Student: The target is a nuclear transport factor 2 family protein from Betaproteobacteria: MTLHVIGRAAAIVFLTAAVTHCSRSDPERELRSAIAAMARAIEQREPTVFLDSVADDFSKESGTFGKHEVRRLLNGVHLRNEKISINAVVSEVRIEGERAHAKVRVVARGSSGLLPERGQSWNFDSVWRRESGGWKIFNADWE

The starting minibinder is: SLEEKLKELVEKARKDPSNLKELEEYAKENGLSDEEIDEFMFIVMFDIFMGDPSEGVDEFFEKIQ

Co-folded model of the target and the binder:
């Protein structure tokens, strides 16, 4: 009786621990991971993967630049550069329930095209919203 | 000249990006091919929103002479 009970209890504890571990989330780690995945999507020439993390109501602070313009620029960069390297350094994250703020320094390098080999950089101030599919950026400004 | 007018409209769009539509319409009406318009508008948009590209507006006009 003891061996069967111990064996079943161990399996139950293992499954419970796996489910609990998978359901436990750290919203800051998830956001940092989403940002890293977006950078990798640019490098891997996967614009749909990048744009999945951009909210449909995304706008630059001024309101004249939205998700459509992001798509146009991203596609254009891919068309005009054979290799792209993205370094994204998150310098600040603030989680506020279902919203977050992140400051990200991005350096992009290209070869044989628009982006310089020495790199071009931007400082993004971004605002994110948690949706059913994960964190999505819905507002940003940069310089 | 066409180049001078297009450069003027680029500066107008730098000050107010809503003017990008006027720039594109002018280019279409004044003899740029669809391929030239696509390249030109991308260069201008990148310059306005992301900063100067390695090939700028001046370099574009040199290539299509």
């Amino acid at each position: 009786m003891t061996l069967h009970v111990i064996g079943r209890a161990a399996a139950i504890v293992f499954l419970t621990a796996a489910v609990t571990h998978c359901s436990r989330s750290d919203p800051e780690r998830e956001l940092r991971s989403a940002i890293a995945a977006m950078a990798r999507a640019i490098e891997q020439r996967e614009p749909t993967v990048f744009l999945d993390s951009v909210a449909d109501d995304f706008s630059k602070e001024s309101g004249t630049f939205g998700k459509h313009e992001v798509r146009r620029l991203l596609n254009g960069v891919h068309l005009r550069n054979e290799k792209i390297s993205i370094n994204a350094v998150v310098s600040e994250v603030r989680i506020e329930g279902e919203r977050a703020h992140a400051k990200v320094r991005v350096v992009a390098r290209g070869s044989s095209g628009l982006l310089p080999e020495r790199g071009q950089s931007w400082n993004f101030d971004s605002v994110w919203r948690r949706e059913s599919g994960g964190w999505k950026i819905f507002n940003a400004d940069w310089e | 000249s066409l180049e001078e007018k297009l450069k003027e409209l680029v500066e107008k769009a730098r000050k107010d990006p809503s003017n990008l539509k006027e720039l594109e319409e002018y280019a279409k009406e004044n003899g740029l091919s669809d391929e030239e318009i696509d390249e030109f508008m991308f260069i201008v948009m990148f310059d306005i929103f992301m900063g100067d590209p390695s090939e700028g507006v001046d370099e574009f006009f040199e290539k299509i002479q």

All structures and effects on binding here come from computation, not experiment.

What does M50->Y + S54->V do? Binder M50 lies against target L73, W122 and W142, while binder S54 hydrogen-bonds to the backbone of target G113 and L114.

Tutor: Predicted binding is reduced, and the binder has no reliable placement. Valine cannot make serine's side-chain hydrogen bonds, and tyrosine brings a hydroxyl into a hydrophobic patch. Either could be responsible.

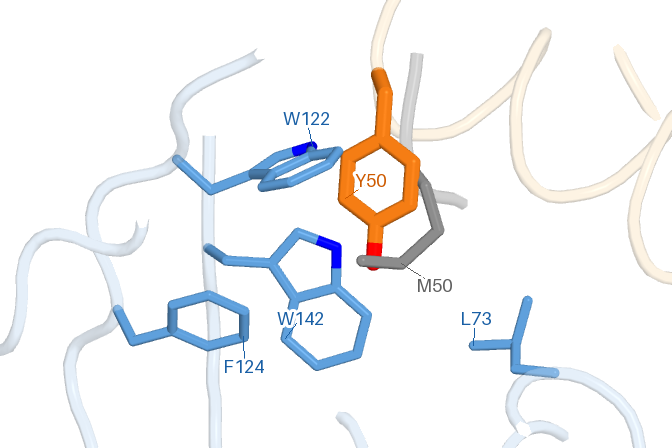
M50->Y, with the old side chain gray, the new one orange, and target L73, W122, F124 and W142 blue. The close-ups each come from a single predicted structure, whose polar contacts are dashed; the text goes by what most predictions agree on, which may be fewer bonds.

Student: And M50->F + I64->M, replacing the same methionine and an isoleucine with no steady target contact?

Tutor: This is predicted to be neutral. F50 keeps methionine's hydrophobic partners and adds target F65, but its backbone bond to Q120 disappears, and binder F46 loses V77 and L114. A ring apparently fits, without net gain. The parent sequence stays.

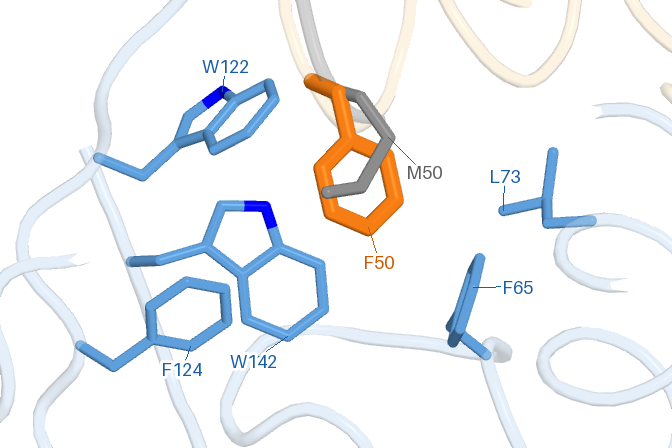
M50->F beside target F65, L73, W122 and W142.

Student: Consider E39->D + F46->R + M50->E + D52->H. Besides M50's contacts, F46 meets target L73, V77, L114, L115 and W122. E39 grazes R80, and D52 grazes Q120.

Tutor: The predicted effect is negative, with no dependable docking. Charges at 46 and 50 probably suit these hydrophobic surroundings poorly, though no substitution is isolated.

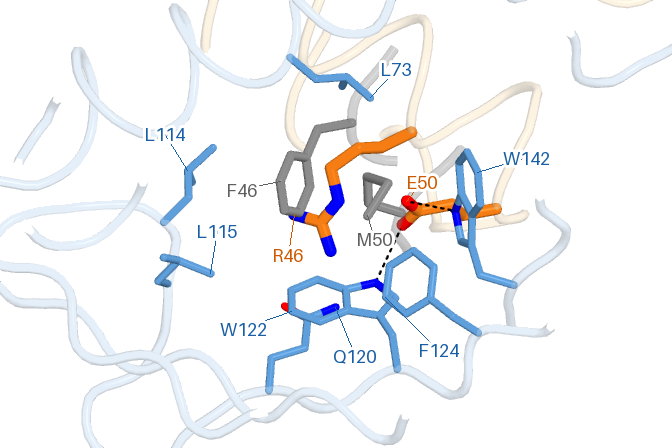
F46->R and M50->E near target L73, L114, L115, W122 and W142.

Student: What about F49->A + M50->E? F49 rests on target F65 and bonds through its backbone to W142, which M50 also touches.

Tutor: Predicted affinity decreases sharply, and the binding mode becomes uncertain. Removing a ring while placing a charge beside the target's tryptophans plausibly undermines this aromatic patch.

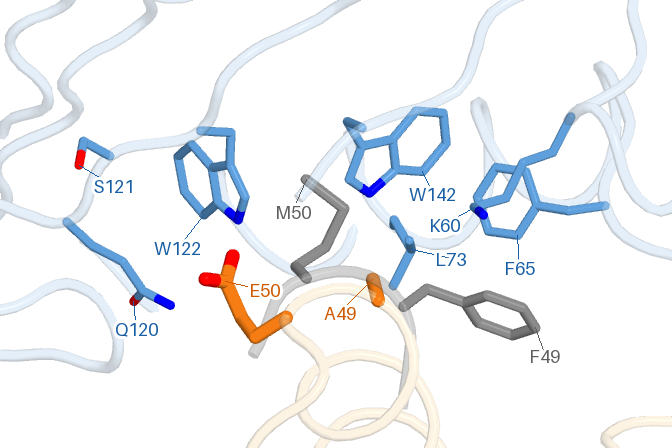
F49->A + M50->E, overlaid on the parent's pose, near target F65, L73, W122 and W142.

Student: How does G51->A fare? This loop glycine only brushes target Q120.

Tutor: It is predicted to be tolerated. Alanine brushes Q120 too, so the methyl seems to add little. The parent sequence is kept.

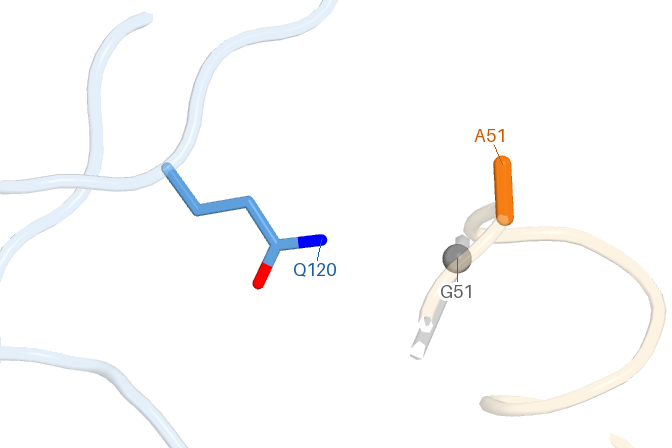
G51->A beside target Q120.

Student: And F49->Y alone, at the ring lying against target F65?

Tutor: Predicted binding is improved, making this the parent sequence. Tyrosine preserves the F65 contact and the backbone bond to W142. Its hydroxyl might suit nearby target K60 and T64, but the unchanged contacts do not explain the gain.

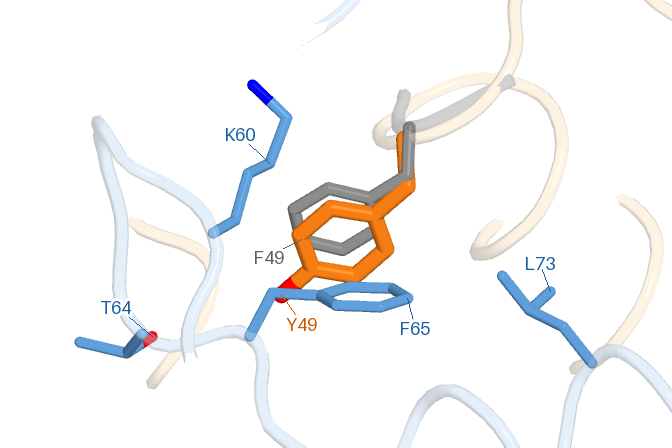
F49->Y with target K60, T64, F65 and L73.

Student: Take D34->E + I37->L + F42->Y + I43->L, all in the binder's third helix. Only F42 has steady contacts, with target L73, G76, V77, R80 and L114.

Tutor: The set is predicted to be beneficial and is carried forward. E34 forms a salt bridge with target R72, L37 leans on R72, Y42 adds a hydrogen bond to N81, and L43 reaches R80 and L114. Elsewhere, binder E24 engages H68 and E35 meets L79, while F46 and M50 lose L73. Broader coverage of the target helix probably helps, but the credit is shared.

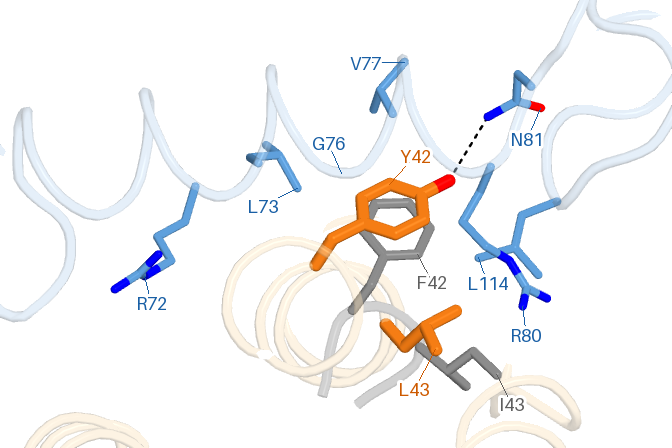
F42->Y and I43->L near target L73, V77, R80, N81 and L114.

Student: What happens with E35->Q + E39->L? E35 touches target L79, and E39 now forms a salt bridge with R80.

Tutor: The predicted effect is strongly negative. Q35 retains L79, but L39 only skims L79 and R80. The lost salt bridge is the likeliest cause, although both substitutions remove negative charge.

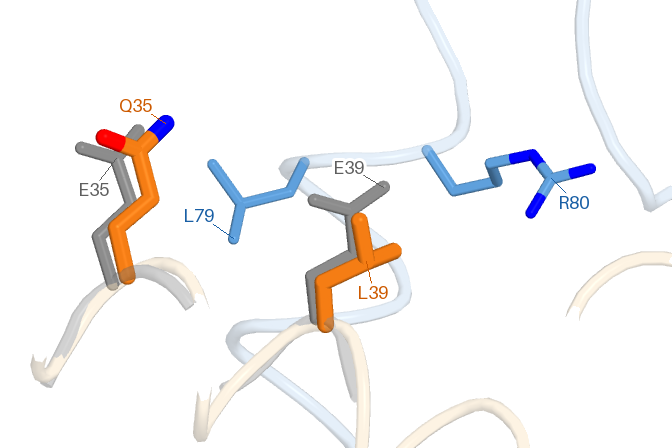
E35->Q + E39->L beside target L79 and R80.

Student: And L43->I + E59->A? L43 sits against target R80 and L114, and E59, in the binder's fourth helix, pairs with R80's charge.

Tutor: Predicted affinity falls steeply. I43 hardly reaches either partner, and A59 makes no lasting contact. Both packing and charge pairing around R80 suffer, and either may matter.

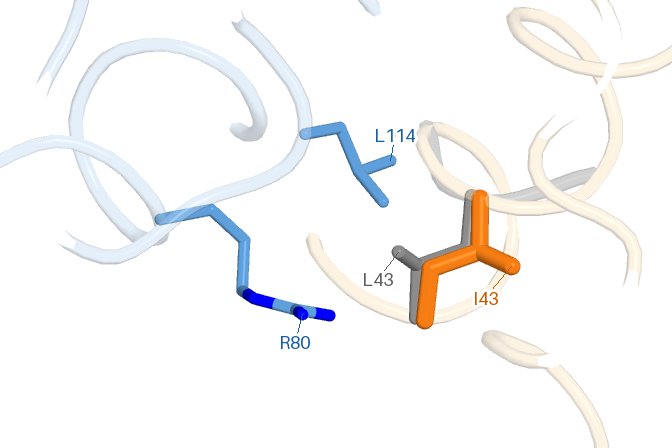
L43->I beside target R80 and L114.

Student: Next is M45->L + F46->S. M45 contacts target E69, R72 and L73, while F46 contacts L114, L115 and W122.

Tutor: This is predicted to be advantageous and becomes the parent sequence. L45 keeps E69 and L73 and trades R72 for F65, while S46 merely grazes L73. Leucine may fit better, or removing the ring may relieve crowding. Despite its contacts, F46 appears dispensable here.

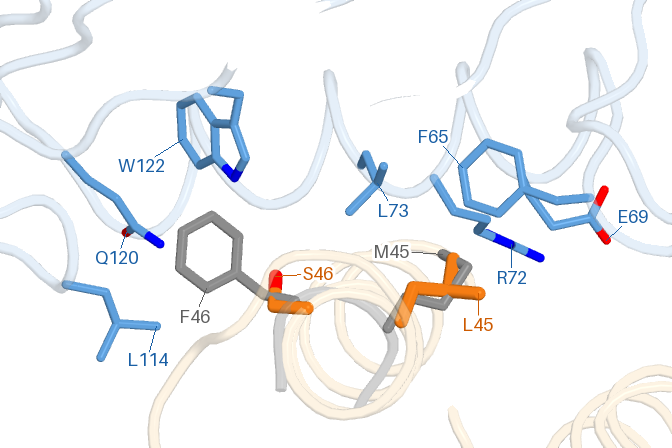
M45->L + F46->S among target F65, E69, L73, L114 and W122.

Student: What of G56->P + F61->L? Both lie in the fourth helix, without steady target contacts.

Tutor: Predicted affinity increases, and both are retained. P56 lightly touches target R80 and L114, while L61 stays off the interface. Proline may stiffen the start of the helix, but these faint contacts hardly explain the result.

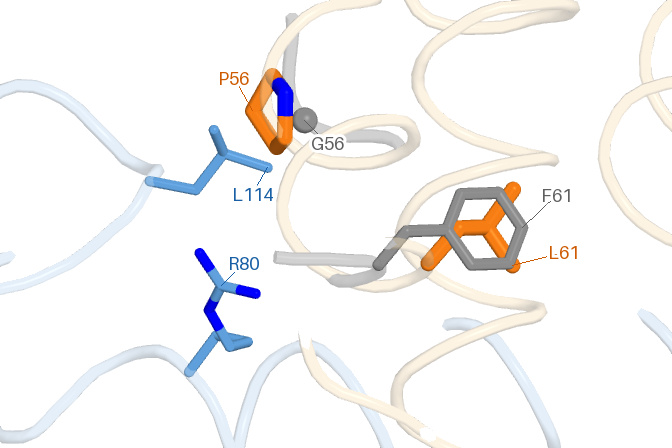
G56->P + F61->L, with target R80 and L114.

Student: And L37->S + L45->A? L37 now just brushes target R72, while L45 nestles against F65, E69 and L73.

Tutor: Predicted binding is greatly reduced, with no trustworthy arrangement of the complex. Alanine probably leaves leucine's space unfilled, though S37 may contribute.

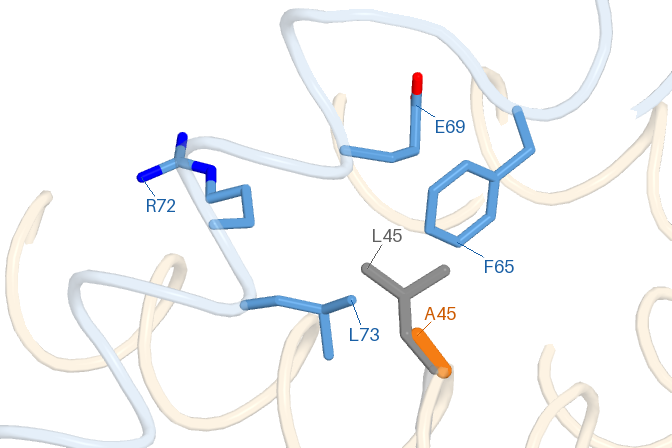
L45->A, overlaid on the parent's pose, near target F65, E69, R72 and L73.

Student: How about E36->Q, at a residue with no persistent target contact?

Tutor: Predicted binding is unchanged, so the parent sequence stands. Q36 also stays clear of the target, suggesting that this charge matters little.

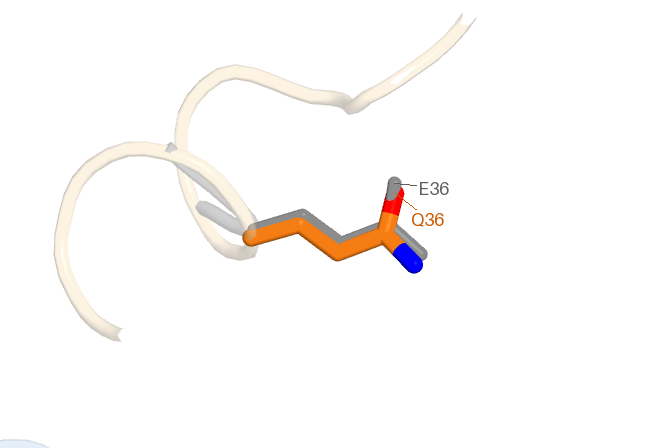
E36->Q, with no target residue close enough to draw.

Student: Consider M41->I + Y42->N. M41 lies along target R72, and Y42 spans L73, G76, V77, R80 and L114.

Tutor: This is predicted to be severely damaging, and the binder cannot be placed with confidence. Small, polar asparagine presumably cannot cover the ring's surface, and isoleucine lacks methionine's reach.

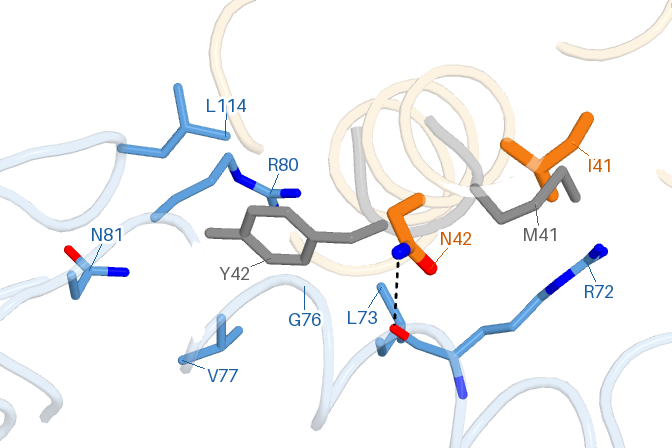
M41->I + Y42->N near target R72, L73, V77, R80 and L114.

Student: And D38->S + L45->I? D38 makes a salt bridge with target R72 and a hydrogen bond with N75. L45 touches F65, E69 and L73.

Tutor: The pair is predicted to be highly deleterious, leaving the docking unresolved. Serine gives up the charge, and isoleucine's branching near the backbone may fit poorly. Their effects cannot be separated.

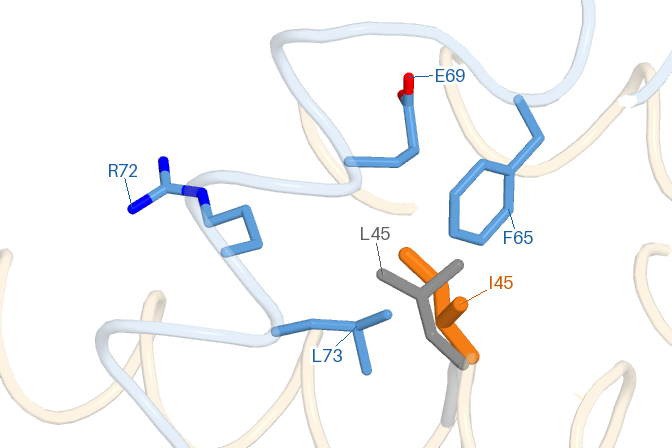
L45->I, overlaid on the parent's pose, beside target F65, E69, R72 and L73.

Student: What does E35->T + D52->G do? E35 contacts target L79, and D52 now hydrogen-bonds to Q120.

Tutor: The predicted effect is positive, giving a new parent sequence. T35 keeps L79, while G52 scarcely meets Q120. However, the backbone of binder G51 now bonds to Q120, P53 rests on L114, and Y42 regains its bond to N81. Glycine may let the loop settle, and threonine may suit nonpolar L79.

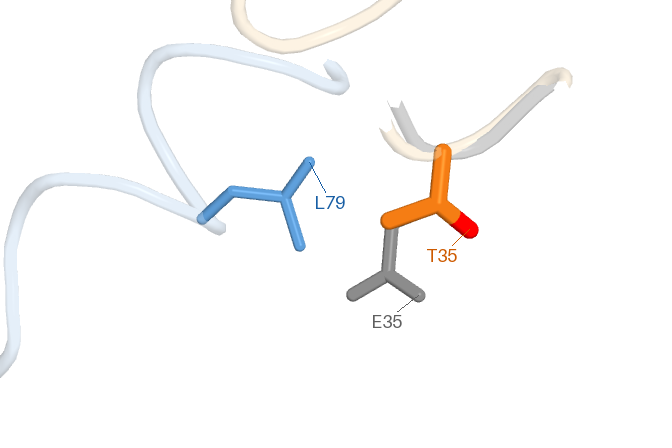
E35->T beside target L79.

Student: And S18->I + E24->Q, in the binder's second helix? S18 grazes target T64. E24 hydrogen-bonds to H68 and forms a salt bridge with R72, though it sits near the like-charged E69.

Tutor: Predicted affinity drops markedly, with no convincing bound position. Losing the R72 salt bridge may outweigh any relief from E69, or the bulkier I18 may interfere.

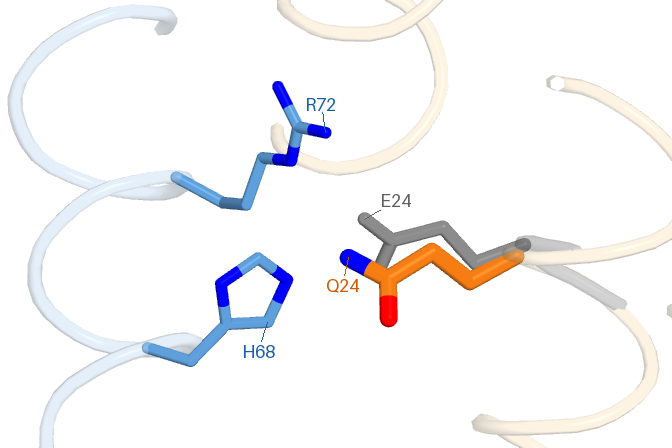
E24->Q, overlaid on the parent's pose, near target H68 and R72.

Student: Which design is best overall?

Tutor: The variant that added E35->T + D52->G. Its predicted binding is far better than the start's, and its interface is confidently modelled: SLEEKLKELVEKARKDPSNLKELEEYAKENGLSETELDEFMYLVLSDIYMGGPSEPVDEFLEKIQ

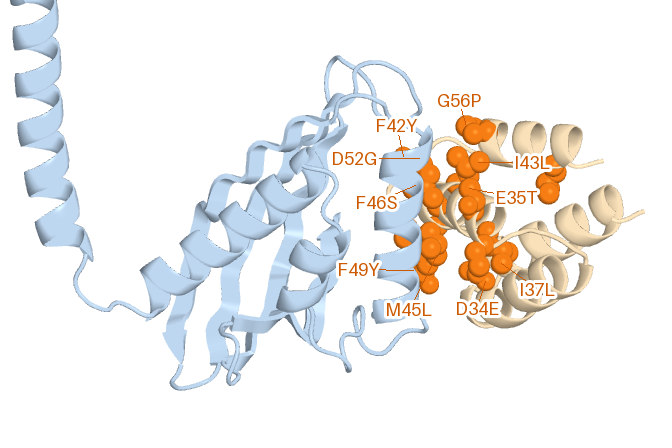
The final complex, with the target pale blue, the binder pale orange and side chains differing from the start as orange spheres.

Student: What does this target want from a binder?

Tutor: The predictions favor a helix with a hydrophobic center and acidic flanks, though most evidence comes from combined substitutions. Binder position 42 suits a large aromatic over target L73, V77 and L114, and 45 suits leucine beside F65. Tyrosine is preferred at 49, where it finally reaches target K60 and T64. Methionine or phenylalanine fits at 50, against W122 and W142.

Around that center, the predictions favor acids at binder 24, 34 and 38 for target R72, and at 39 and perhaps 59 for R80. Binder L37, M41 and L43 add packing against those arginines, and small residues are accommodated at 46 and 52.

The changes to avoid, on these predictions, are charge at 50, shrinking 42, 45 or 49, isoleucine at 41, 43 or 45, and neutralizing the acids paired with the target's arginines.